The nanobody covered a patch of bacterial acyl carrier protein where charged helical faces meet small, mostly polar loop residues. Every structure and effect described here came from computational prediction, and none was confirmed by experiment.

Target sequence: MDSIFNKVRSIVAEQLGVDEEEITPNTSFEDLNADSLDIVELIMALEEEFDIEIPDEDAEKLTTVGAAVEYIREHIK

Starting nanobody: QVQLQESGGGLVQAGGSLRLSCTTSGFTSGIIVVSWFRQAPGEEREFVGAIFVRDGSTDYADSVKGRFTISRDNAKNTFYLQMNSLKTEDTAVYYCAALARLEYPPGESYSYWGQGTQVTVSS

Here is the predicted structure of the unmutated complex.
């Protein structure tokens, strides 16, 4: 069973073209040079993977990998 | 006042064990994750492992898997890094870091860092 963190790390690495080893819970998407389109696509990928909806107002606050993981954990069944 | 304080560093022989502590205080809106990092002289800071506070799930760098364990004292604001089977390449300054929610503006998160504790593993 993959942890939520491992799944998010894999998605971020794929979407942003970075090595998984460079991603930690404290890593911000800004540190990975994500632009606004990258963030929209990342949010959509997370919604699809975890079968959740992330409203724009919540998505704006998901600026780090750890915050994204925690949000997903709070919103899946 | 938000603070993280590492302790427990020191000199230990290869093959030995050491437990580091990270005491947290002043976090009003809660800690999402506590991570451990290390930095050897002349190298970039390296992720060691992390524990997510809500469910206790952990993740570790490949170089320390099976040797290091992160845990939390539920009765206290203290997180531990148990380091077993230490190698000379584990020599570094070890830092704890907390990703925590800000009270203002609500919903945003920020990383807080300790000052570091030296671990030296002799052969």

Residues were numbered sequentially along each chain, not by an antibody scheme. In the starting model, the binder's Val33, Phe47, Ala50 and Phe52 gathered around target Pro25, while framework residues Phe37 and Phe47 lay against target Thr24. Binder Ser35 and Ser111 hydrogen-bonded to target Asn26. On the helices, the target's Arg9, Glu70, Arg73 and Glu74 formed salt bridges with the nanobody. A script chose the substitutions, and each mutant was built on and compared with the incumbent, the best design up to that point.

Leu99 to Gln, in CDR3, was predicted to bind far worse. The leucine had rested against target Thr64 and Gly66, and the mutant could not be placed reliably on the target. A glycine leaves backbone exposed for a nonpolar side chain to cover, and a polar amide was probably a poor replacement in that role.

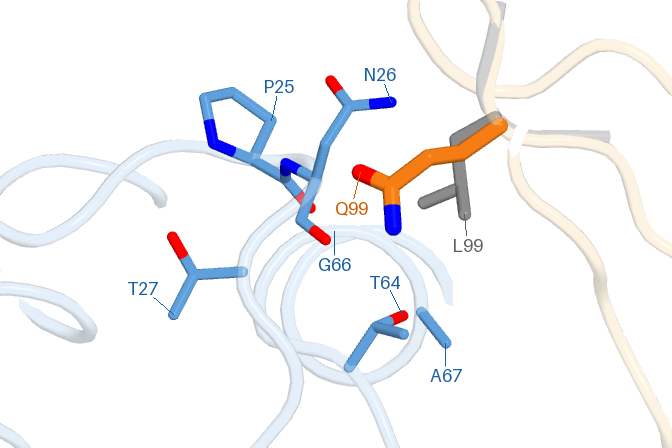
Leu99 to Gln is laid onto the earlier pose near target Thr64 and Gly66, with the old side chain gray, the new one orange and target residues blue. These views use one predicted model apiece and draw its polar contacts as dashes; the description keeps to bonds found in a majority of the models.

With Asp59 to Tyr, in CDR2, predicted affinity decreased sharply. The aspartate had touched target Phe5 and formed a salt bridge with target Arg9; with tyrosine, no dependable binding mode emerged. Lost charge pairing was a likely cause, though the bulk of the ring may have added to it.

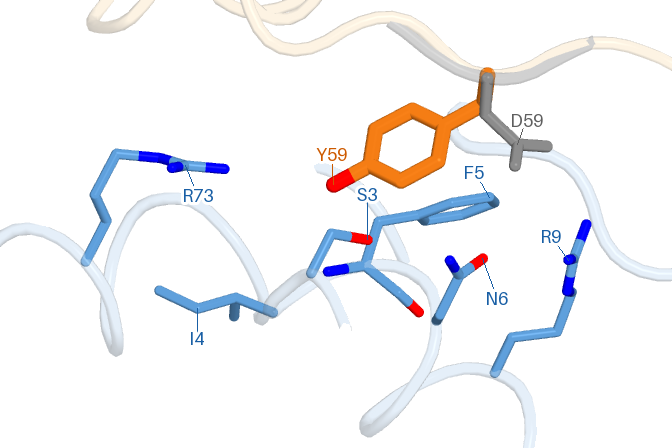
Asp59 to Tyr is overlaid on the earlier pose beside target Phe5, Asn6 and Arg9.

Pro105 to Arg, in CDR3, ranked far worse. The proline had made no consistent contact with the target and the mutant's placement was uncertain, so contacts did not explain the result. Proline restricts the backbone and may have helped to shape the loop.

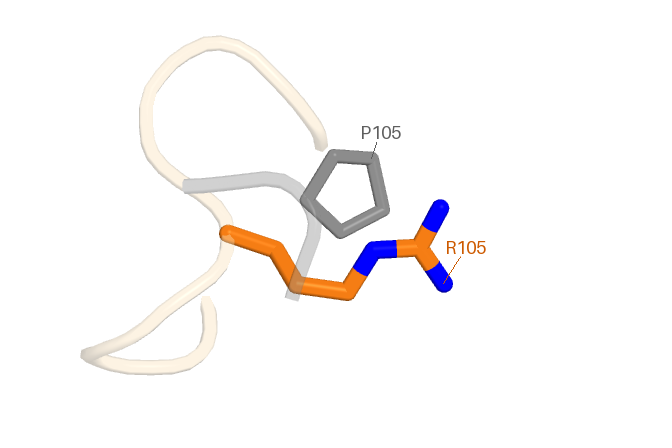
Pro105 to Arg is overlaid on the earlier pose, with no target residue near enough to draw.

Ile32 to Arg in CDR1, together with Phe52 to Tyr in CDR2, was predicted to diminish binding greatly. Ile32 had leaned on target Glu70, and Phe52 had nestled among target Phe5, Pro25, Gly66 and Val69. The mutant gave no trustworthy complex. An added hydroxyl may have suited that nonpolar site badly, or the long arginine may not have fitted, but the effects could not be separated.

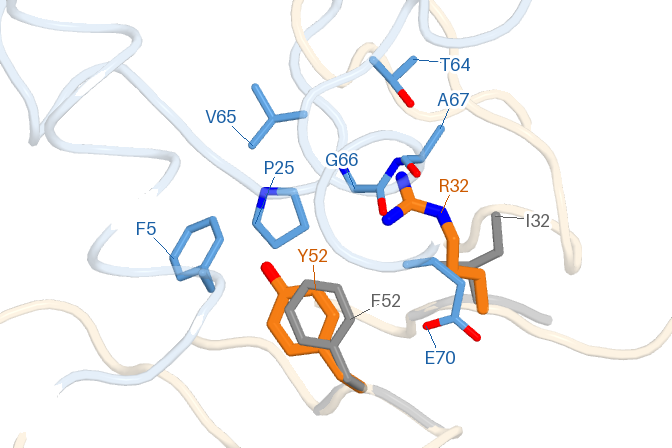
Ile32 to Arg and Phe52 to Tyr are superposed on the earlier pose near target Phe5, Pro25, Gly66 and Glu70.

The CDR1 mutant Ser35 to Gly was predicted to bind much worse. Glycine removed the side chain at a position that had hydrogen-bonded to target Asn26, and the docking became uncertain. The missing hydroxyl or a looser backbone could have been responsible.

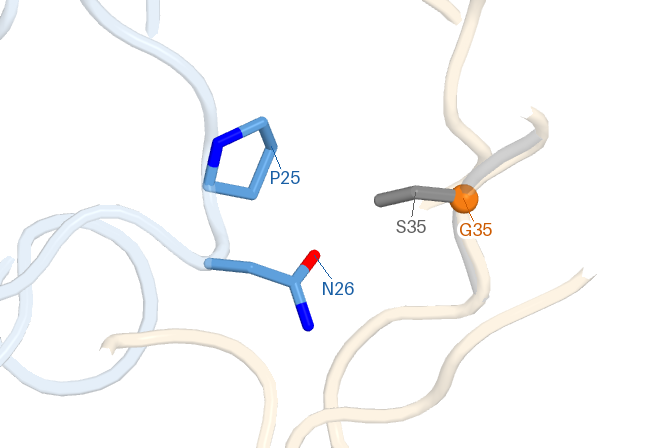
Ser35 to Gly is laid onto the earlier pose next to target Pro25 and Asn26.

Arg101 to Lys, in CDR3, left predicted affinity about the same. Lysine preserved the salt bridge to target Glu74, as expected of another long, positive side chain. Elsewhere, binder Leu99 lost contact with target Thr64, and binder Asp62 came near the like charge of target Glu21. The substitution was not kept.

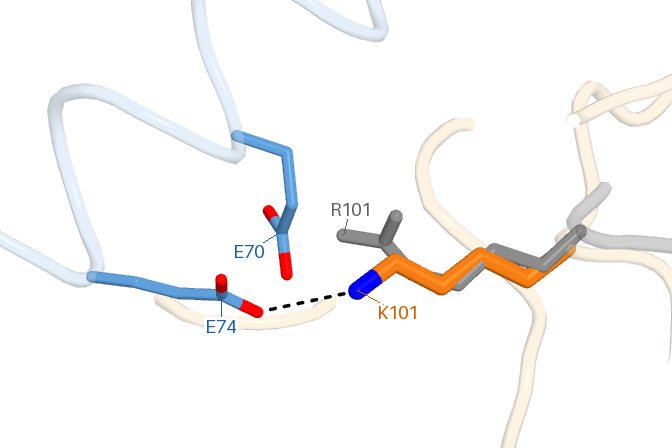
Arg101 to Lys is shown with target Glu70 and Glu74.

Arg101 to Ala with Gly107 to Ala, both in CDR3, ranked about level with the incumbent. The salt bridge from position 101 to target Glu74 disappeared, while Ala107 settled against target Lys61, which glycine had only grazed. Binder Tyr104 and Pro106 gained contact with target Glu74 and Glu70, respectively, and binder Arg54 lost its packing against Glu74. Either the bridge mattered little or the new contacts made up for it. Neither substitution was carried forward.

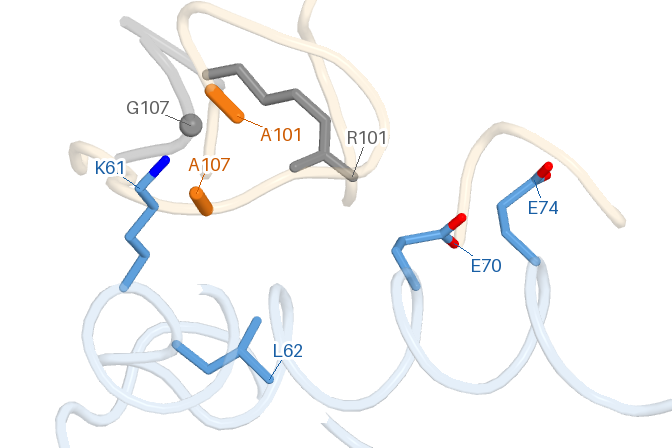
Arg101 to Ala and Gly107 to Ala appear with target Lys61, Glu70 and Glu74.

Ser35 to Leu caused a large decrease in predicted affinity. Leucine's side chain could not replace the hydrogen bond to target Asn26, and no clear bound arrangement was found. It may also have crowded the target loop.

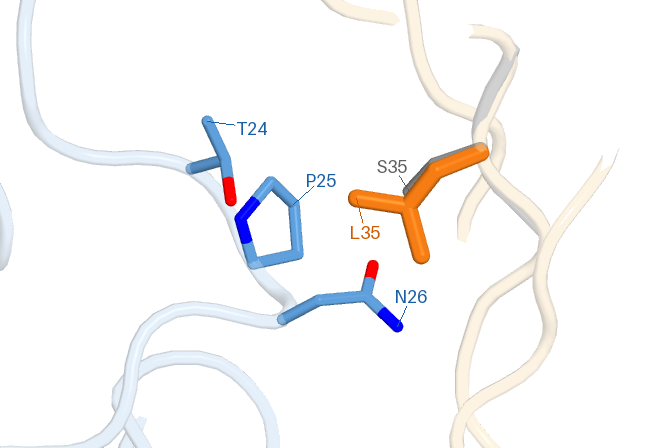
Ser35 to Leu is superposed on the earlier pose beside target Thr24, Pro25 and Asn26.

Val33 to Met, in CDR1, ranked much worse. Valine had sat against target Pro25, whereas the methionine mutant's contacts could not be assigned with confidence. Both residues are nonpolar, which suggested a problem of length or shape.

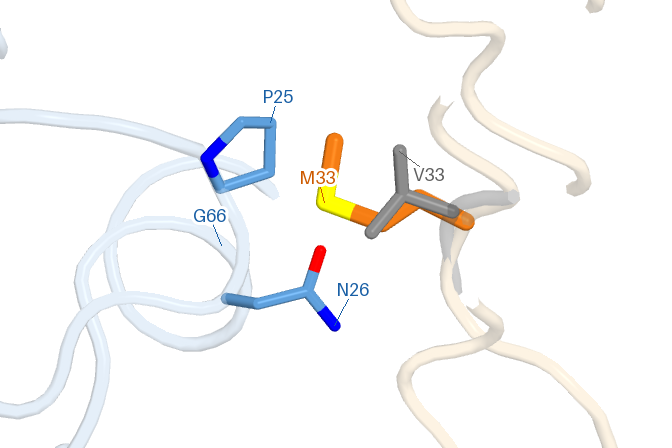
Val33 to Met is shown near target Pro25, Asn26 and Gly66.

Ser35 to Phe was predicted to bind far worse. An aromatic ring replaced the hydrogen-bonding partner of target Asn26, and the complex was poorly defined. Since glycine, leucine and phenylalanine had all fared badly here, the absent hydroxyl was a better common explanation than size alone.

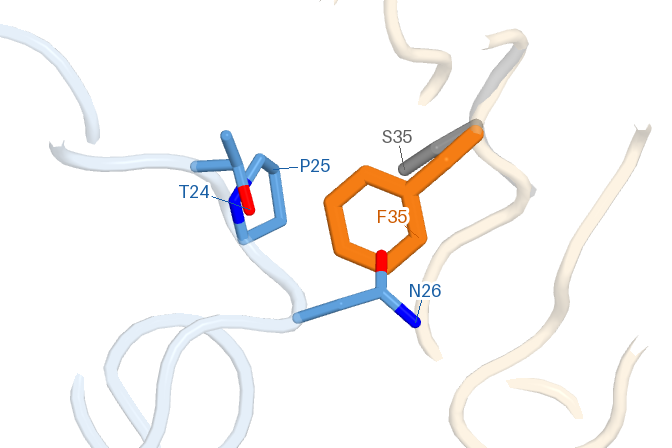
Ser35 to Phe is overlaid on the earlier pose with target Thr24, Pro25 and Asn26.

Predicted affinity decreased steeply with Asp59 to Leu. Leucine might in principle have suited target Phe5, but it could not pair with target Arg9, and the mutant found no convincing position. Taken with the tyrosine result, this pointed to a need for the negative charge.

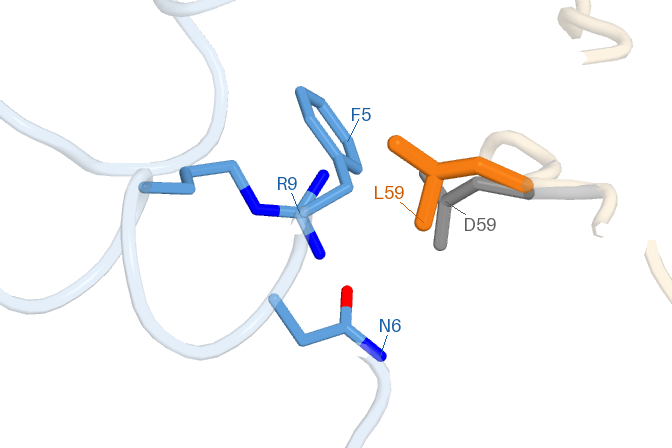
Asp59 to Leu is laid onto the earlier pose near target Phe5, Asn6 and Arg9.

Ala98 to Gln and Leu99 to Tyr, made together in CDR3, ranked far worse. Ala98 had just brushed target Asn26, and Leu99 had covered target Thr64 and Gly66. The mutant's interface was too uncertain to read. Both side chains grew, so crowding was plausible, although neither could be singled out. The starting design remained the incumbent.

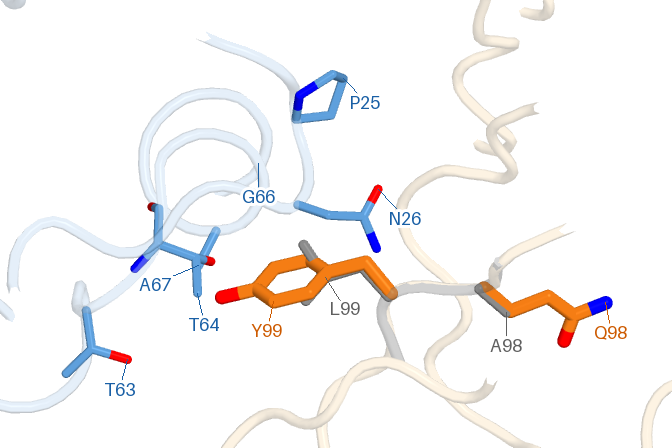
Ala98 to Gln and Leu99 to Tyr are overlaid on the earlier pose near target Asn26, Thr64 and Gly66.

Arg54 to Gln, in CDR2, was predicted to bind better and became the incumbent. Arginine had lain across target Glu70, Arg73 and Glu74, forming salt bridges with the glutamates; glutamine kept only the contact with Arg73. Binder Ile32 also reached target Ala67, while binder Arg101 lost its bridge to Glu74. A neutral amide may have been a more comfortable neighbour for the positive Arg73, and exposed salt bridges often contribute little because water competes for the charges.

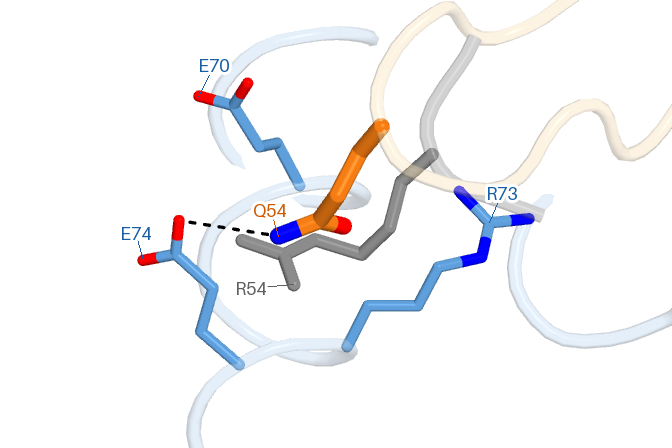
Arg54 to Gln is shown with target Glu70, Arg73 and Glu74.

On that background, Tyr104 to Asp with Pro106 to His, both in CDR3, increased predicted affinity, and both were carried forward. Position 104 had no persistent target contact before or after, and position 106 only skimmed target Lys61 in either form. The contacts therefore left the gain unexplained. A change in loop shape or charge was possible, but neither substitution was tested alone.

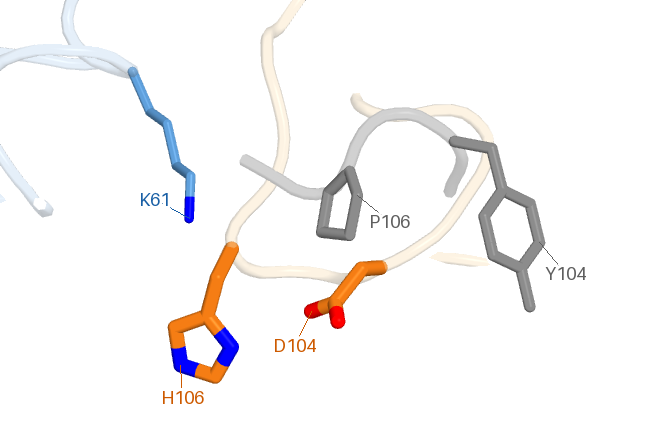
Tyr104 to Asp and Pro106 to His appear with target Lys61, the old binder laid onto the new pose.

Ser109 to Ala, also in CDR3, was predicted to boost binding and was kept. In the incumbent, the serine had hydrogen-bonded to target Thr64, whereas alanine made only glancing contact with target Thr63 and Thr64. Binder Glu108 gained a hydrogen bond to Thr63, and binder Ser57 lost one to target Arg73. Removing the hydroxyl may have let the loop settle so that the neighbouring glutamate could engage.

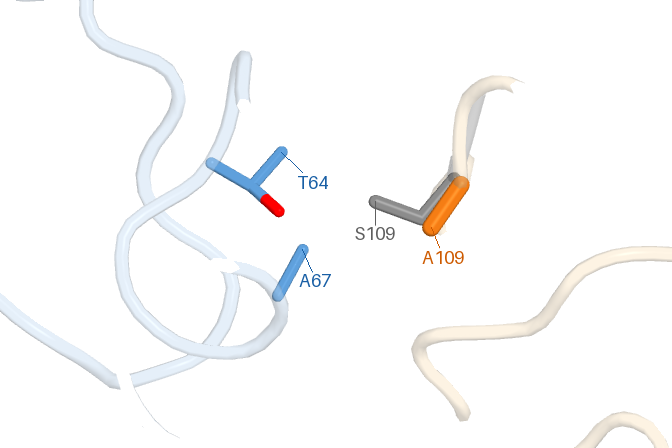
Ser109 to Ala is shown beside target Thr64 and Ala67.

Val33 to Ala made little difference to predicted binding and was not adopted. The shorter side chain scarcely reached target Pro25, against which valine had packed. Alongside the methionine result on the starting design, this suggested that the position tolerated lost volume more readily than extra length.

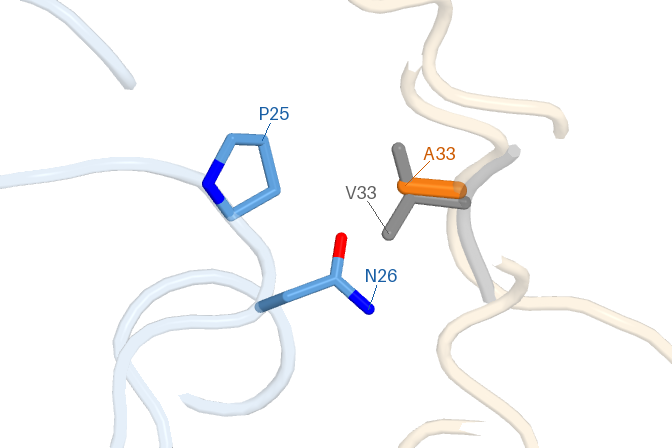
Val33 to Ala appears next to target Pro25 and Asn26.

Asp55 to Phe, in CDR2, ranked about the same, and the incumbent stayed. Phenylalanine still lay against target Arg73 but gave up the salt bridge, and binder Gln54 lost both its packing and a hydrogen bond to that arginine. Meanwhile, binder Phe52 reached target Asp2, and binder Thr58 formed a backbone-to-backbone hydrogen bond with target Met1. Aromatic rings can associate favorably with arginine, and the gains and losses may have cancelled.

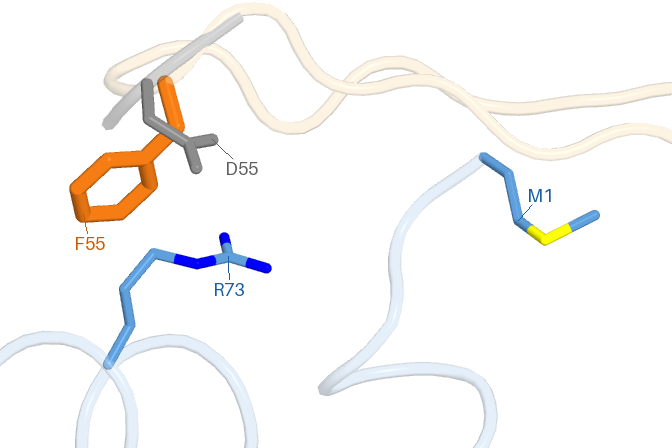
Asp55 to Phe is shown with target Met1 and Arg73.

The best design overall carried Arg54 to Gln, Tyr104 to Asp, Pro106 to His and Ser109 to Ala. It ranked far better than the start, and its interface was predicted with confidence. In that model, binder Gln54 hydrogen-bonded to target Arg73, and binder Arg101 paired with target Glu70.

Final nanobody: QVQLQESGGGLVQAGGSLRLSCTTSGFTSGIIVVSWFRQAPGEEREFVGAIFVQDGSTDYADSVKGRFTISRDNAKNTFYLQMNSLKTEDTAVYYCAALARLEDPHGEAYSYWGQGTQVTVSS

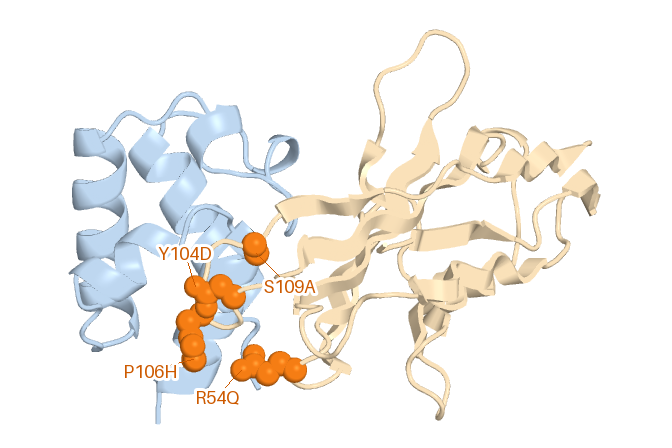
The whole final complex is shown with the target pale blue, the binder pale orange and the side chains that differ from the start as orange spheres.

The predictions favored a binder with close-fitting nonpolar cover over target Thr24, Pro25 and Gly66. Binder Phe37, Phe47, Ala50, Phe52 and Leu99 supplied it, though only Leu99 was probed on its own, and a compact valine or alanine served at position 33. They also favored specific polar partners: serine at binder position 35 for target Asn26, and aspartate at 59 for target Arg9. Near target Arg73, neutral glutamine was preferred to arginine at binder position 54, while positions 55 and 101 tolerated the changes tried. In CDR3, the preference was for alanine at 109, with Glu108 reaching target Thr63, and for Asp104 and His106 as a pair. The changes to avoid, by these predictions, were removing the hydroxyl at binder position 35 or the charge at 59, lengthening 33, making 99 polar and replacing Pro105 with arginine, along with the paired enlargements at 32 and 52 or at 98 and 99.